Q: The target is a sterol-binding domain-containing protein from Ahrensiaceae, with this sequence: MSQTRPADPTVRQIIAAMPERFNAEVAGPLKAIIQFRLDGEQGGEWYADIADGKCALIEGRRDDASITLKMAAATYVDMVMGRITGQNAFFTRKLTYKGDISLAIRLHKLFRPPEAAELEASA

The starting design is an 89-residue minibinder: SGFYKFSKEQNEVLFELMDKLFDYIDGDIDISELKKFLKKHEKILKKVLKPFFKQLREWVKDDPELLKLYKKFIKIVEKNVKGVDLDDD

In silico complex, binder last:
């Protein structure tokens, strides 16, 4: 069973902060459902509903997702904390995608990296 | 924008290509199975490989280890799909 360190934010804290990290300028007119499937401790399913320059995070599953990301919850925390990049996670097979591959590649530009203060405040 | 948009079928083939390339490098499939996949989708791949690998290069260019793997993928694909030139570095 994987555990986060005491200093790491929880998956739920990170997910809750995700809309604030959304880059509306990069998204432009993008309309997409991005499904997250996180495995293991703190795992679960959430989706980002992107439209009109806004991003909402909803717990649950959508059958019509534009893209689905699958990874261990610990990998997701590591990505958010800057320990690995999404590119590295994909190329080491810690992160898999299904759906629109160009959107998958673009995702790192849609959500800015979190700053330490944002993660500490969310913790 | 540098963002290339692929159709649903093109996306499915590209994701399967990545899986096959990983599996081949890891030794989970042999060259015969990889070639069978490449031949099956040859028409689609010839249309999408160059813009796809161009996007991948921009994605990985700042990570030397990922760029090394990217170049390995390029060599495998160019050797086994005739008439494509994916990287002119």
């Amino acid at each position: 069973m994987s555990q986060t360190r005491p200093a790491d934010p929880t998956v739920r804290q990170i997910i809750a902060a995700m809309p604030e990290r959304f880059n509306a300028e990069v998204a432009g007119p993008l309309k997409a459902i991005i499904q997250f499937r996180l495995d293991g401790e703190q795992g679960g399913e959430w989706y980002a509903d992107i439209a009109d320059g806004k991003c909402a995070l909803i717990e649950g599953r959508r059958d019509d997702a534009s893209i689905t990301l699958k990874m261990a919850a610990a990998t997701y925390v590591d990505m958010v904390m800057g320990r690995i990049t999404g590119q590295n996670a994909f190329f080491t097979r810690k992160l898999t995608y299904k759906g629109d591959i160009s959107l998958a590649i673009r995702l790192h530009k849609l959500f800015r990296p979190p700053e330490a203060a944002e993660l500490e405040a969310s913790a | 924008s540098g963002f290339y948009k692929f159709s649903k079928e093109q996306n499915e083939v590209l994701f399967e290509l990545m899986d096959k390339l990983f599996d081949y490098i890891d030794g989970d499939i042999d060259i015969s199975e990889l070639k069978k996949f490449l031949k099956k989708h040859e028409k689609i791949l010839k249309k999408v490989l160059k813009p796809f690998f161009k996007q991948l290069r921009e994605w990985v260019k700042d990570d030397p280890e990922l760029l090394k793997l990217y170049k390995k993928f390029i060599k495998i694909v160019e050797k086994n799909v005739k008439g494509v030139d994916l990287d002119d570095d």

A: All structures and binding changes here come from a model's predictions for each mutant, not from measurements.

Q: Leu66, in the binder's third helix, touches the target's Gln87, Asn88 and Phe91. Which way does affinity move with L66P?

A: Nowhere; predicted affinity stays about level, and the starting design remains the incumbent. Proline reaches the same residues, while binder Asp63 and Glu65 gain hydrogen bonds to target Thr85 and Asn88. Proline often strains a helix, but the preserved nonpolar contact may explain why it is tolerated.

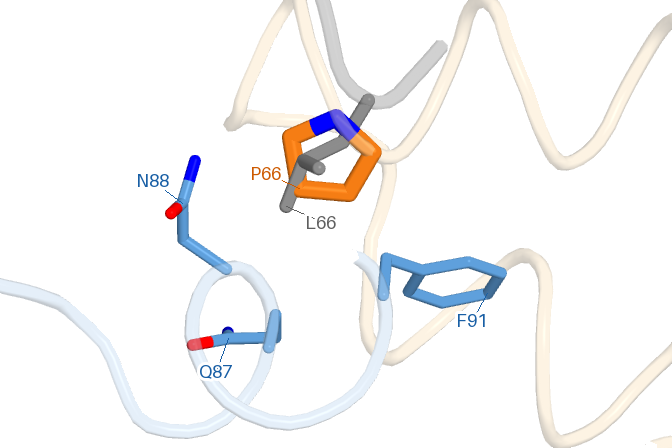
L66P is shown with the old side chain in gray, the new one in orange, and target Gln87, Asn88 and Phe91 in blue. Only one of the repeated predictions is pictured each time, with dashes for its possible hydrogen bonds; the description keeps to bonds found in a majority of the models.

Q: Phe15, in the binder's first helix, rests against target Tyr97, Lys98 and Ile101. Can you predict how F15M shifts affinity?

A: It is likely unchanged, so the incumbent stays. Methionine keeps Tyr97 and Ile101 but loses Lys98, and binder Leu14 slips off Ile101. A long nonpolar chain seems an adequate substitute in this design.

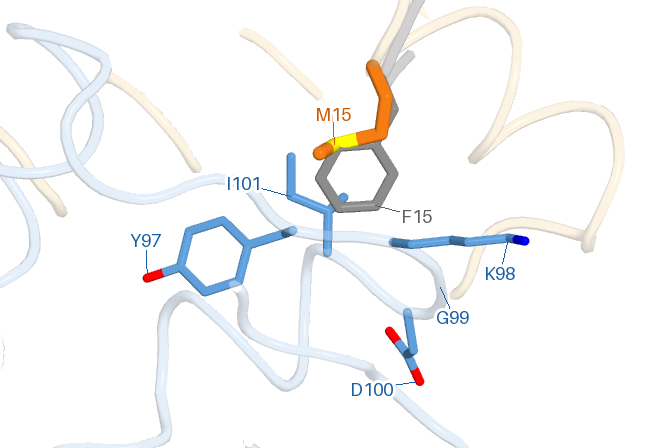
F15M is shown beside the target stretch from Tyr97 to Ile101.

Q: Phe73, in the binder's third helix, meets target Phe91. Is F73Y a help, a hindrance or neither?

A: A help to predicted binding, and this mutant becomes the incumbent. Tyrosine retains the aromatic contact, while binder Phe22 loses touch with Phe91. The added hydroxyl has no apparent target partner, so the contacts don't explain the gain.

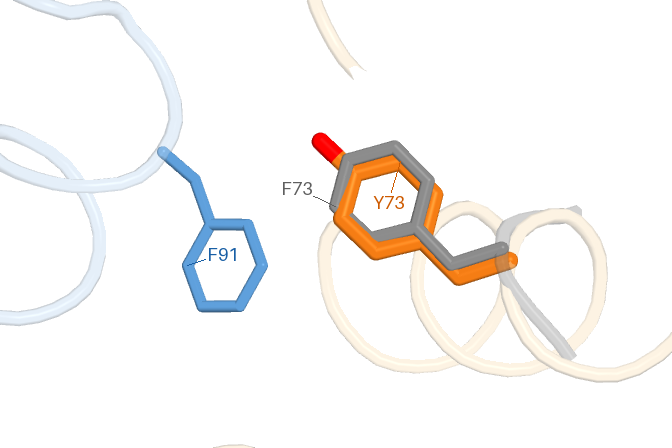
F73Y is shown next to target Phe91.

Q: Phe3, in the binder's opening loop, lies against target Ser102, Leu103 and Arg106. Where does affinity go with F3Y?

A: Upward, in the prediction, so the incumbent now carries F3Y and F73Y. Tyrosine gives up Leu103, keeps Ser102 and Arg106, and forms a hydrogen bond with target Asp100. A hydroxyl pairs well with a carboxylate, which plausibly accounts for the gain.

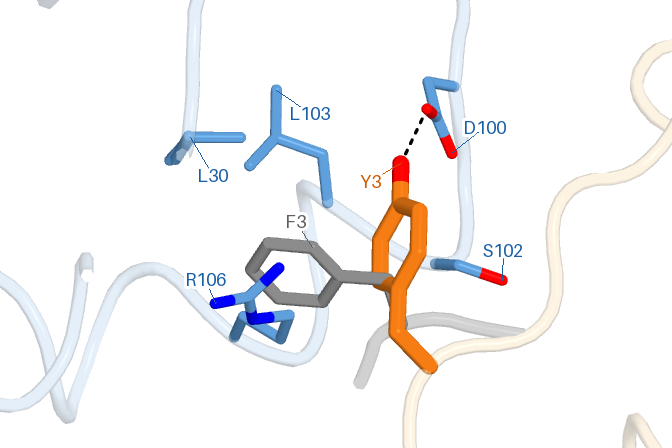
F3Y is shown with target Leu30, Asp100, Ser102, Leu103 and Arg106.

Q: The incumbent's Leu66 touches target Gln87 and Phe91. What shift do you predict for L66E?

A: Downward; affinity likely drops sharply. Glutamate stays near Gln87 and hydrogen-bonds to target Asn88 but leaves Phe91, as does binder Trp59. A new polar bond probably cannot make up for putting a charge where leucine covers an aromatic ring.

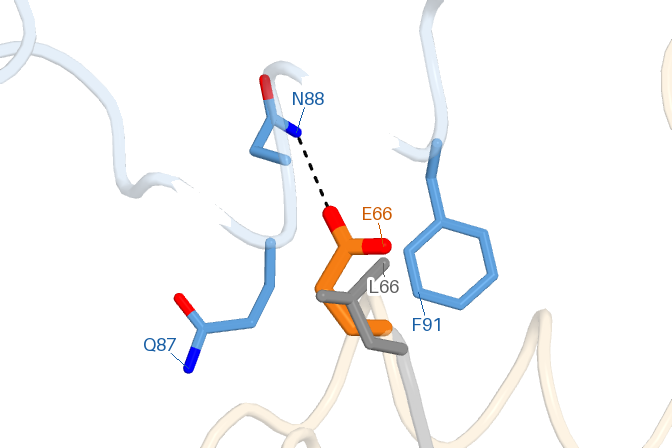
L66E is shown with target Gln87, Asn88 and Phe91.

Q: Binder Phe15 now contacts target Tyr97 and Ile101. What is your verdict on F15Y?

A: A large hindrance to modelled binding. Tyrosine holds on to Tyr97, but both it and binder Leu14 lose Ile101. The hydroxyl may be hard to accommodate in this nonpolar spot, since burying a polar group without a partner is costly.

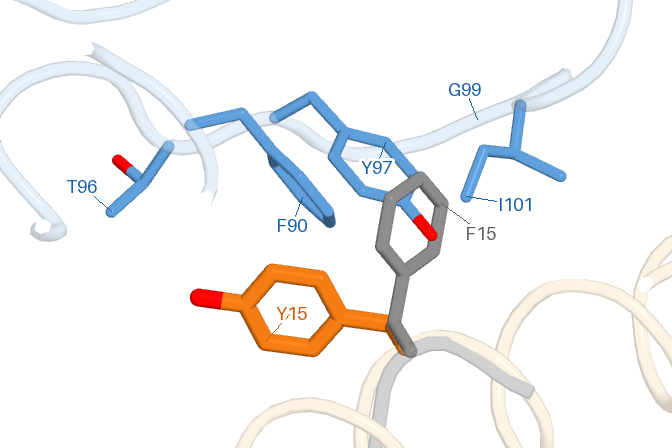
F15Y is shown among target Phe90, Thr96, Tyr97, Gly99 and Ile101.

Q: F15V replaces the same ring beside target Tyr97 and Ile101. Which direction does affinity take?

A: Steeply downward, by prediction. Valine only grazes target Tyr97, Gly99 and Ile101, and binder Tyr3 loses its hydrogen bond to target Asp100. Valine is nonpolar but probably too short to fill the space.

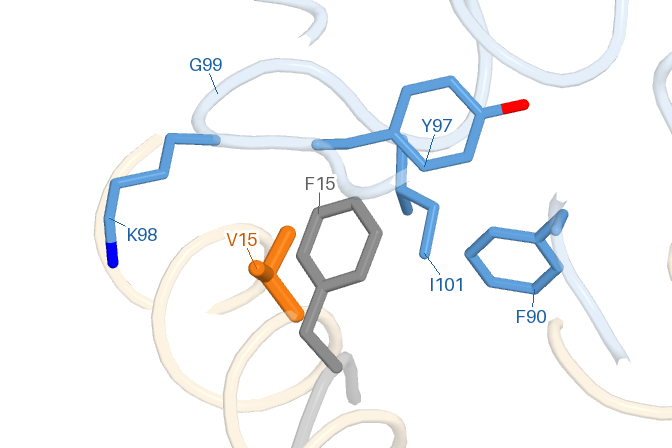
F15V is shown with target Phe90, Tyr97, Lys98, Gly99 and Ile101.

Q: Binder Tyr3 hydrogen-bonds to target Asp100 and leans on Ser102 and Arg106. Predict the effect of Y3P.

A: Affinity likely drops, so Tyr3 stays. Proline makes no lasting contact with the target, although binder Phe22 picks up target Phe91 and Thr92. Losing both ring and hydroxyl presumably loosens this end of the loop.

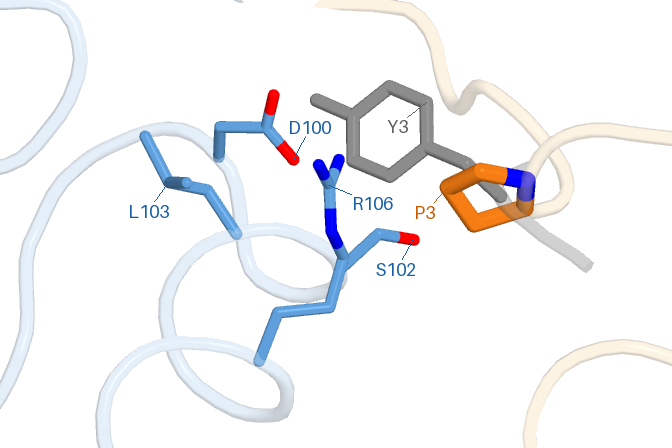
Y3P is shown near target Asp100, Ser102, Leu103 and Arg106.

Q: Trp59, in the binder's second helix, nestles against target Gln87, Phe90, Phe91 and Ile105, with a backbone hydrogen bond to Gln87. Does W59F help, hinder or do neither?

A: It greatly hinders predicted binding. Phenylalanine touches the same residues and also target His108, but the hydrogen bond goes, and binder Phe15 loses target Ile101. The larger tryptophan ring may be needed to seat the helix against this surface.

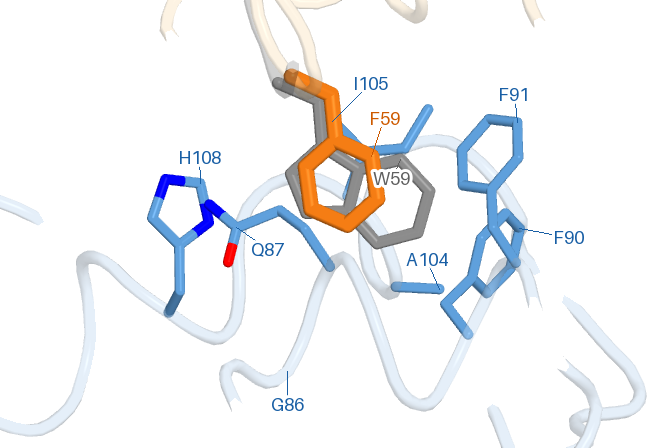
W59F is shown with target residues including Gln87, Phe90, Phe91, Ile105 and His108.

Q: Back at binder Leu66, against target Gln87 and Phe91, which way does L66I move affinity?

A: Predicted affinity stays put, and leucine is kept. Isoleucine preserves both contacts and adds target Asn88. Binder Trp59 loses Phe91 here too, so that loss alone is unlikely to explain L66E. Leucine, proline and isoleucine all offer Phe91 a nonpolar surface, which seems to be what counts.

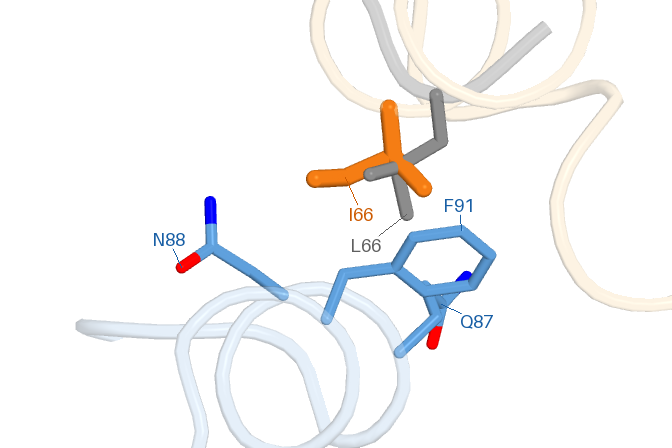
L66I is shown beside target Gln87, Asn88 and Phe91.

Q: With Tyr3 and Tyr73 now in the binder, and Phe15 touching target Tyr97 and Ile101, what do you predict for F15M?

A: This time affinity likely falls. Methionine reaches the same residues, so the contacts offer no explanation. A change that is neutral in one design need not stay neutral once other positions differ.

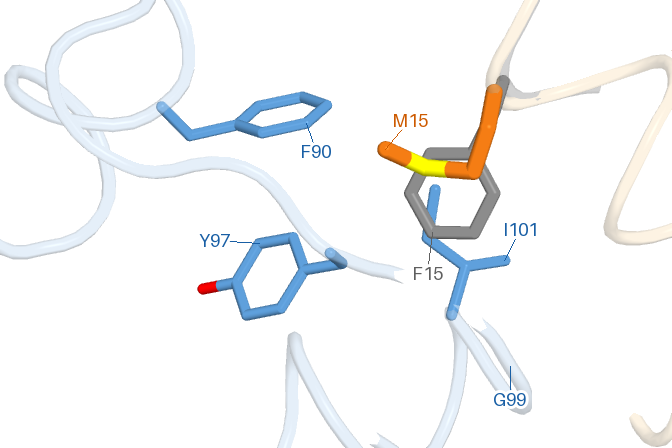
F15M is shown with target Phe90, Tyr97, Gly99 and Ile101.

Q: Leu56, in the binder's second helix, sits against target Phe91. How do you judge L56F?

A: A hindrance to computed binding. Phenylalanine still meets Phe91 and gains no other partner. The contacts leave the cause open, though a bulkier ring might crowd the binder side chains gathered there.

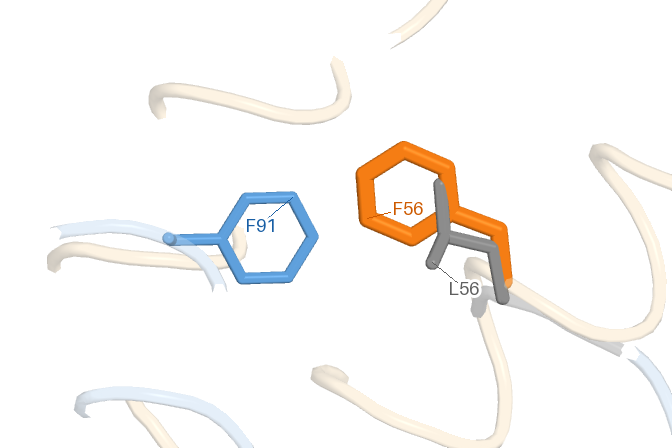
L56F is shown next to target Phe91.

Q: Phe22, in the incumbent's first helix, lies along target Arg93. Where does F22M take affinity?

A: Upward in the model, and F22M joins F3Y and F73Y in the incumbent. Methionine keeps Arg93 and also reaches target Phe90 and Phe91, although binder Asp19 loses its salt bridge to Arg93. A flexible chain probably fits against these aromatic rings better than a rigid one.

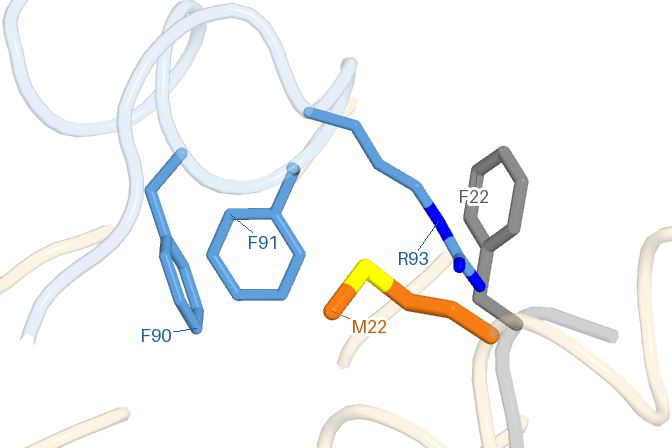
F22M is shown with target Phe90, Phe91 and Arg93.

Q: In this incumbent, Phe15 touches target Tyr97, Lys98 and Ile101. Predict the direction for F15L.

A: Neither direction; affinity is likely unchanged, and Phe15 stays. Leucine makes the same contacts. The position appears to need nonpolar bulk of a suitable shape more than aromaticity, with valine too small, tyrosine too polar or long, and methionine borderline.

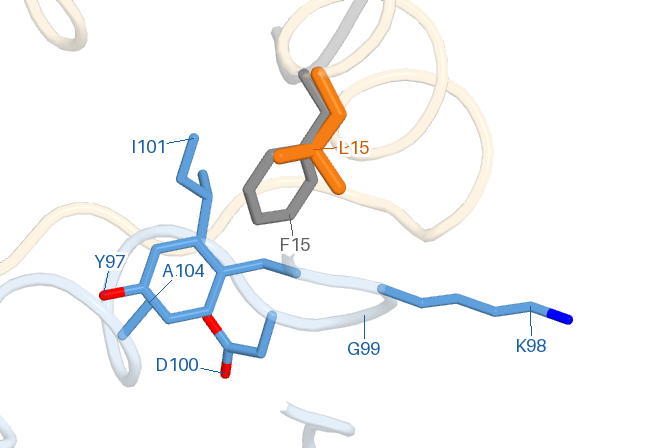
F15L is shown with target Tyr97 through Ile101, and Ala104.

Q: Phe6, in the binder's opening loop, covers target Ile101. Is F6E a help, a hindrance or neither?

A: A severe hindrance to predicted binding. Glutamate hydrogen-bonds to target Ser102 but gives up Ile101 and brings its negative charge near Asp100. Binder Tyr3 loses Asp100 and Ser102, and binder Tyr4 loses its backbone hydrogen bond to Ser102. Repulsion and lost nonpolar contact probably combine to dislodge the loop.

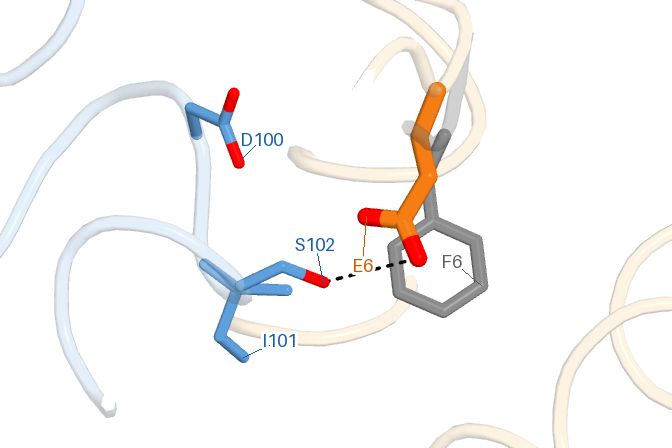
F6E is shown beside target Asp100, Ile101 and Ser102.

Q: Asn11, in the binder's first helix, fits against target Gly99 and Asp100 and hydrogen-bonds to the backbone of Ile101. Which way does affinity move with N11Y?

A: Far downward, by prediction. The model cannot place this mutant on the target reliably, so its contacts are unknown. Tyrosine is probably too large for a spot where a small amide pairs with the target's backbone.

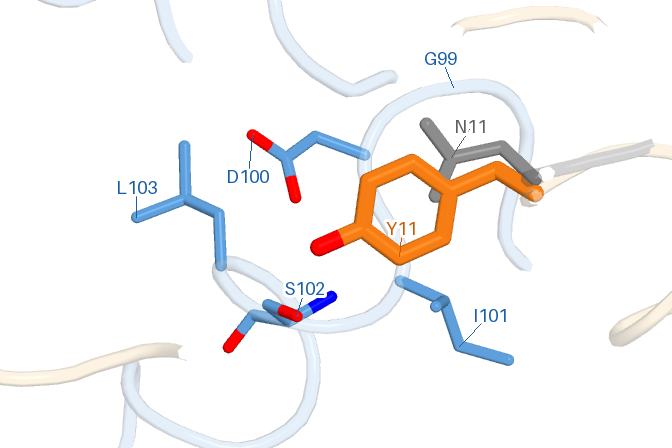
N11Y is laid onto the incumbent's pose, beside target Gly99 through Leu103.

Q: Asp63, in a binder loop, only brushes target Asn88. What shift do you expect from D63Y?

A: Essentially none in predicted affinity, so the incumbent stands. Tyrosine settles against target Thr85 and Gln87, but binder Leu56 loses target Phe91, and binder Trp59 loses a hydrogen bond to the backbone of target Ile105. The gains and losses may cancel.

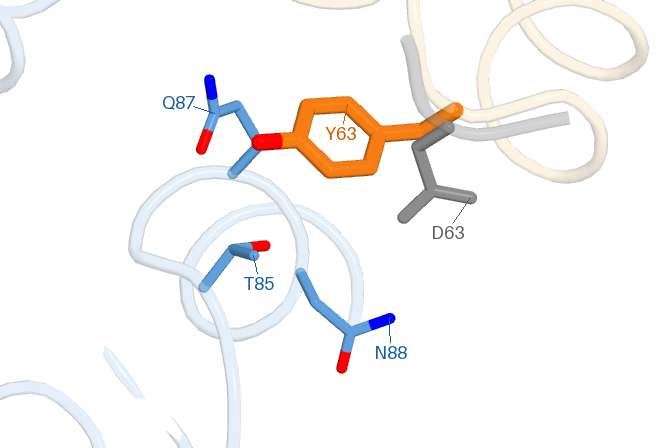
D63Y is shown with target Thr85, Gln87 and Asn88.

Q: Which design comes out best overall?

A: The incumbent with F3Y, F22M and F73Y. Its interface is modelled with confidence, and its predicted binding is far better than the starting design's. Its sequence is: SGYYKFSKEQNEVLFELMDKLMDYIDGDIDISELKKFLKKHEKILKKVLKPFFKQLREWVKDDPELLKLYKKYIKIVEKNVKGVDLDDD

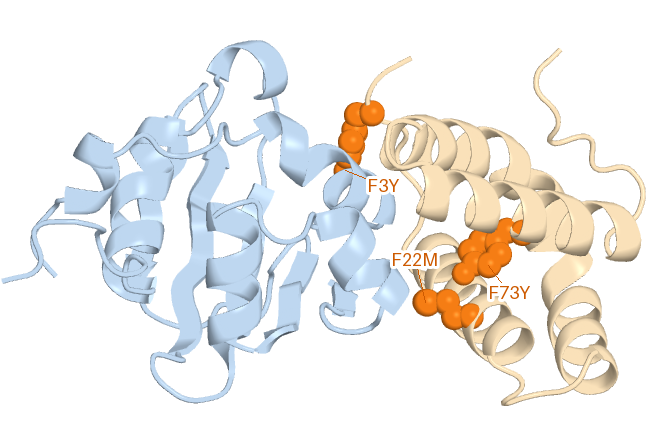
The final complex is shown with the target in pale blue, the binder in pale orange, and the side chains from F3Y, F22M and F73Y as orange spheres.

Q: What does this target want from a binder?

A: The predictions favor nonpolar cover around the target's Phe90 and Phe91, and around its Ile101. At the aromatic patch, they favor a binder with tryptophan at 59, flexible methionine at 22, leucine over phenylalanine at 56, a nonpolar residue at 66 and, for unclear reasons, tyrosine at 73. Around Ile101, they favor phenylalanine at binder position 6 and phenylalanine or leucine at 15.

Polar groups seem to suit places where they find a partner without giving up much packing: binder Tyr3 with target Asp100, and binder Asn11 with the backbone of target Ile101. Binder Asp23 also forms a modelled salt bridge with target Arg93, though no mutant tests it.

The predictions disfavor negative charge at binder positions 6 and 66, valine or tyrosine at 15, a bulky ring at 11, a smaller ring at 59 and proline at 3. Methionine at 15 is unreliable, and extra contacts alone do not ensure better predicted binding.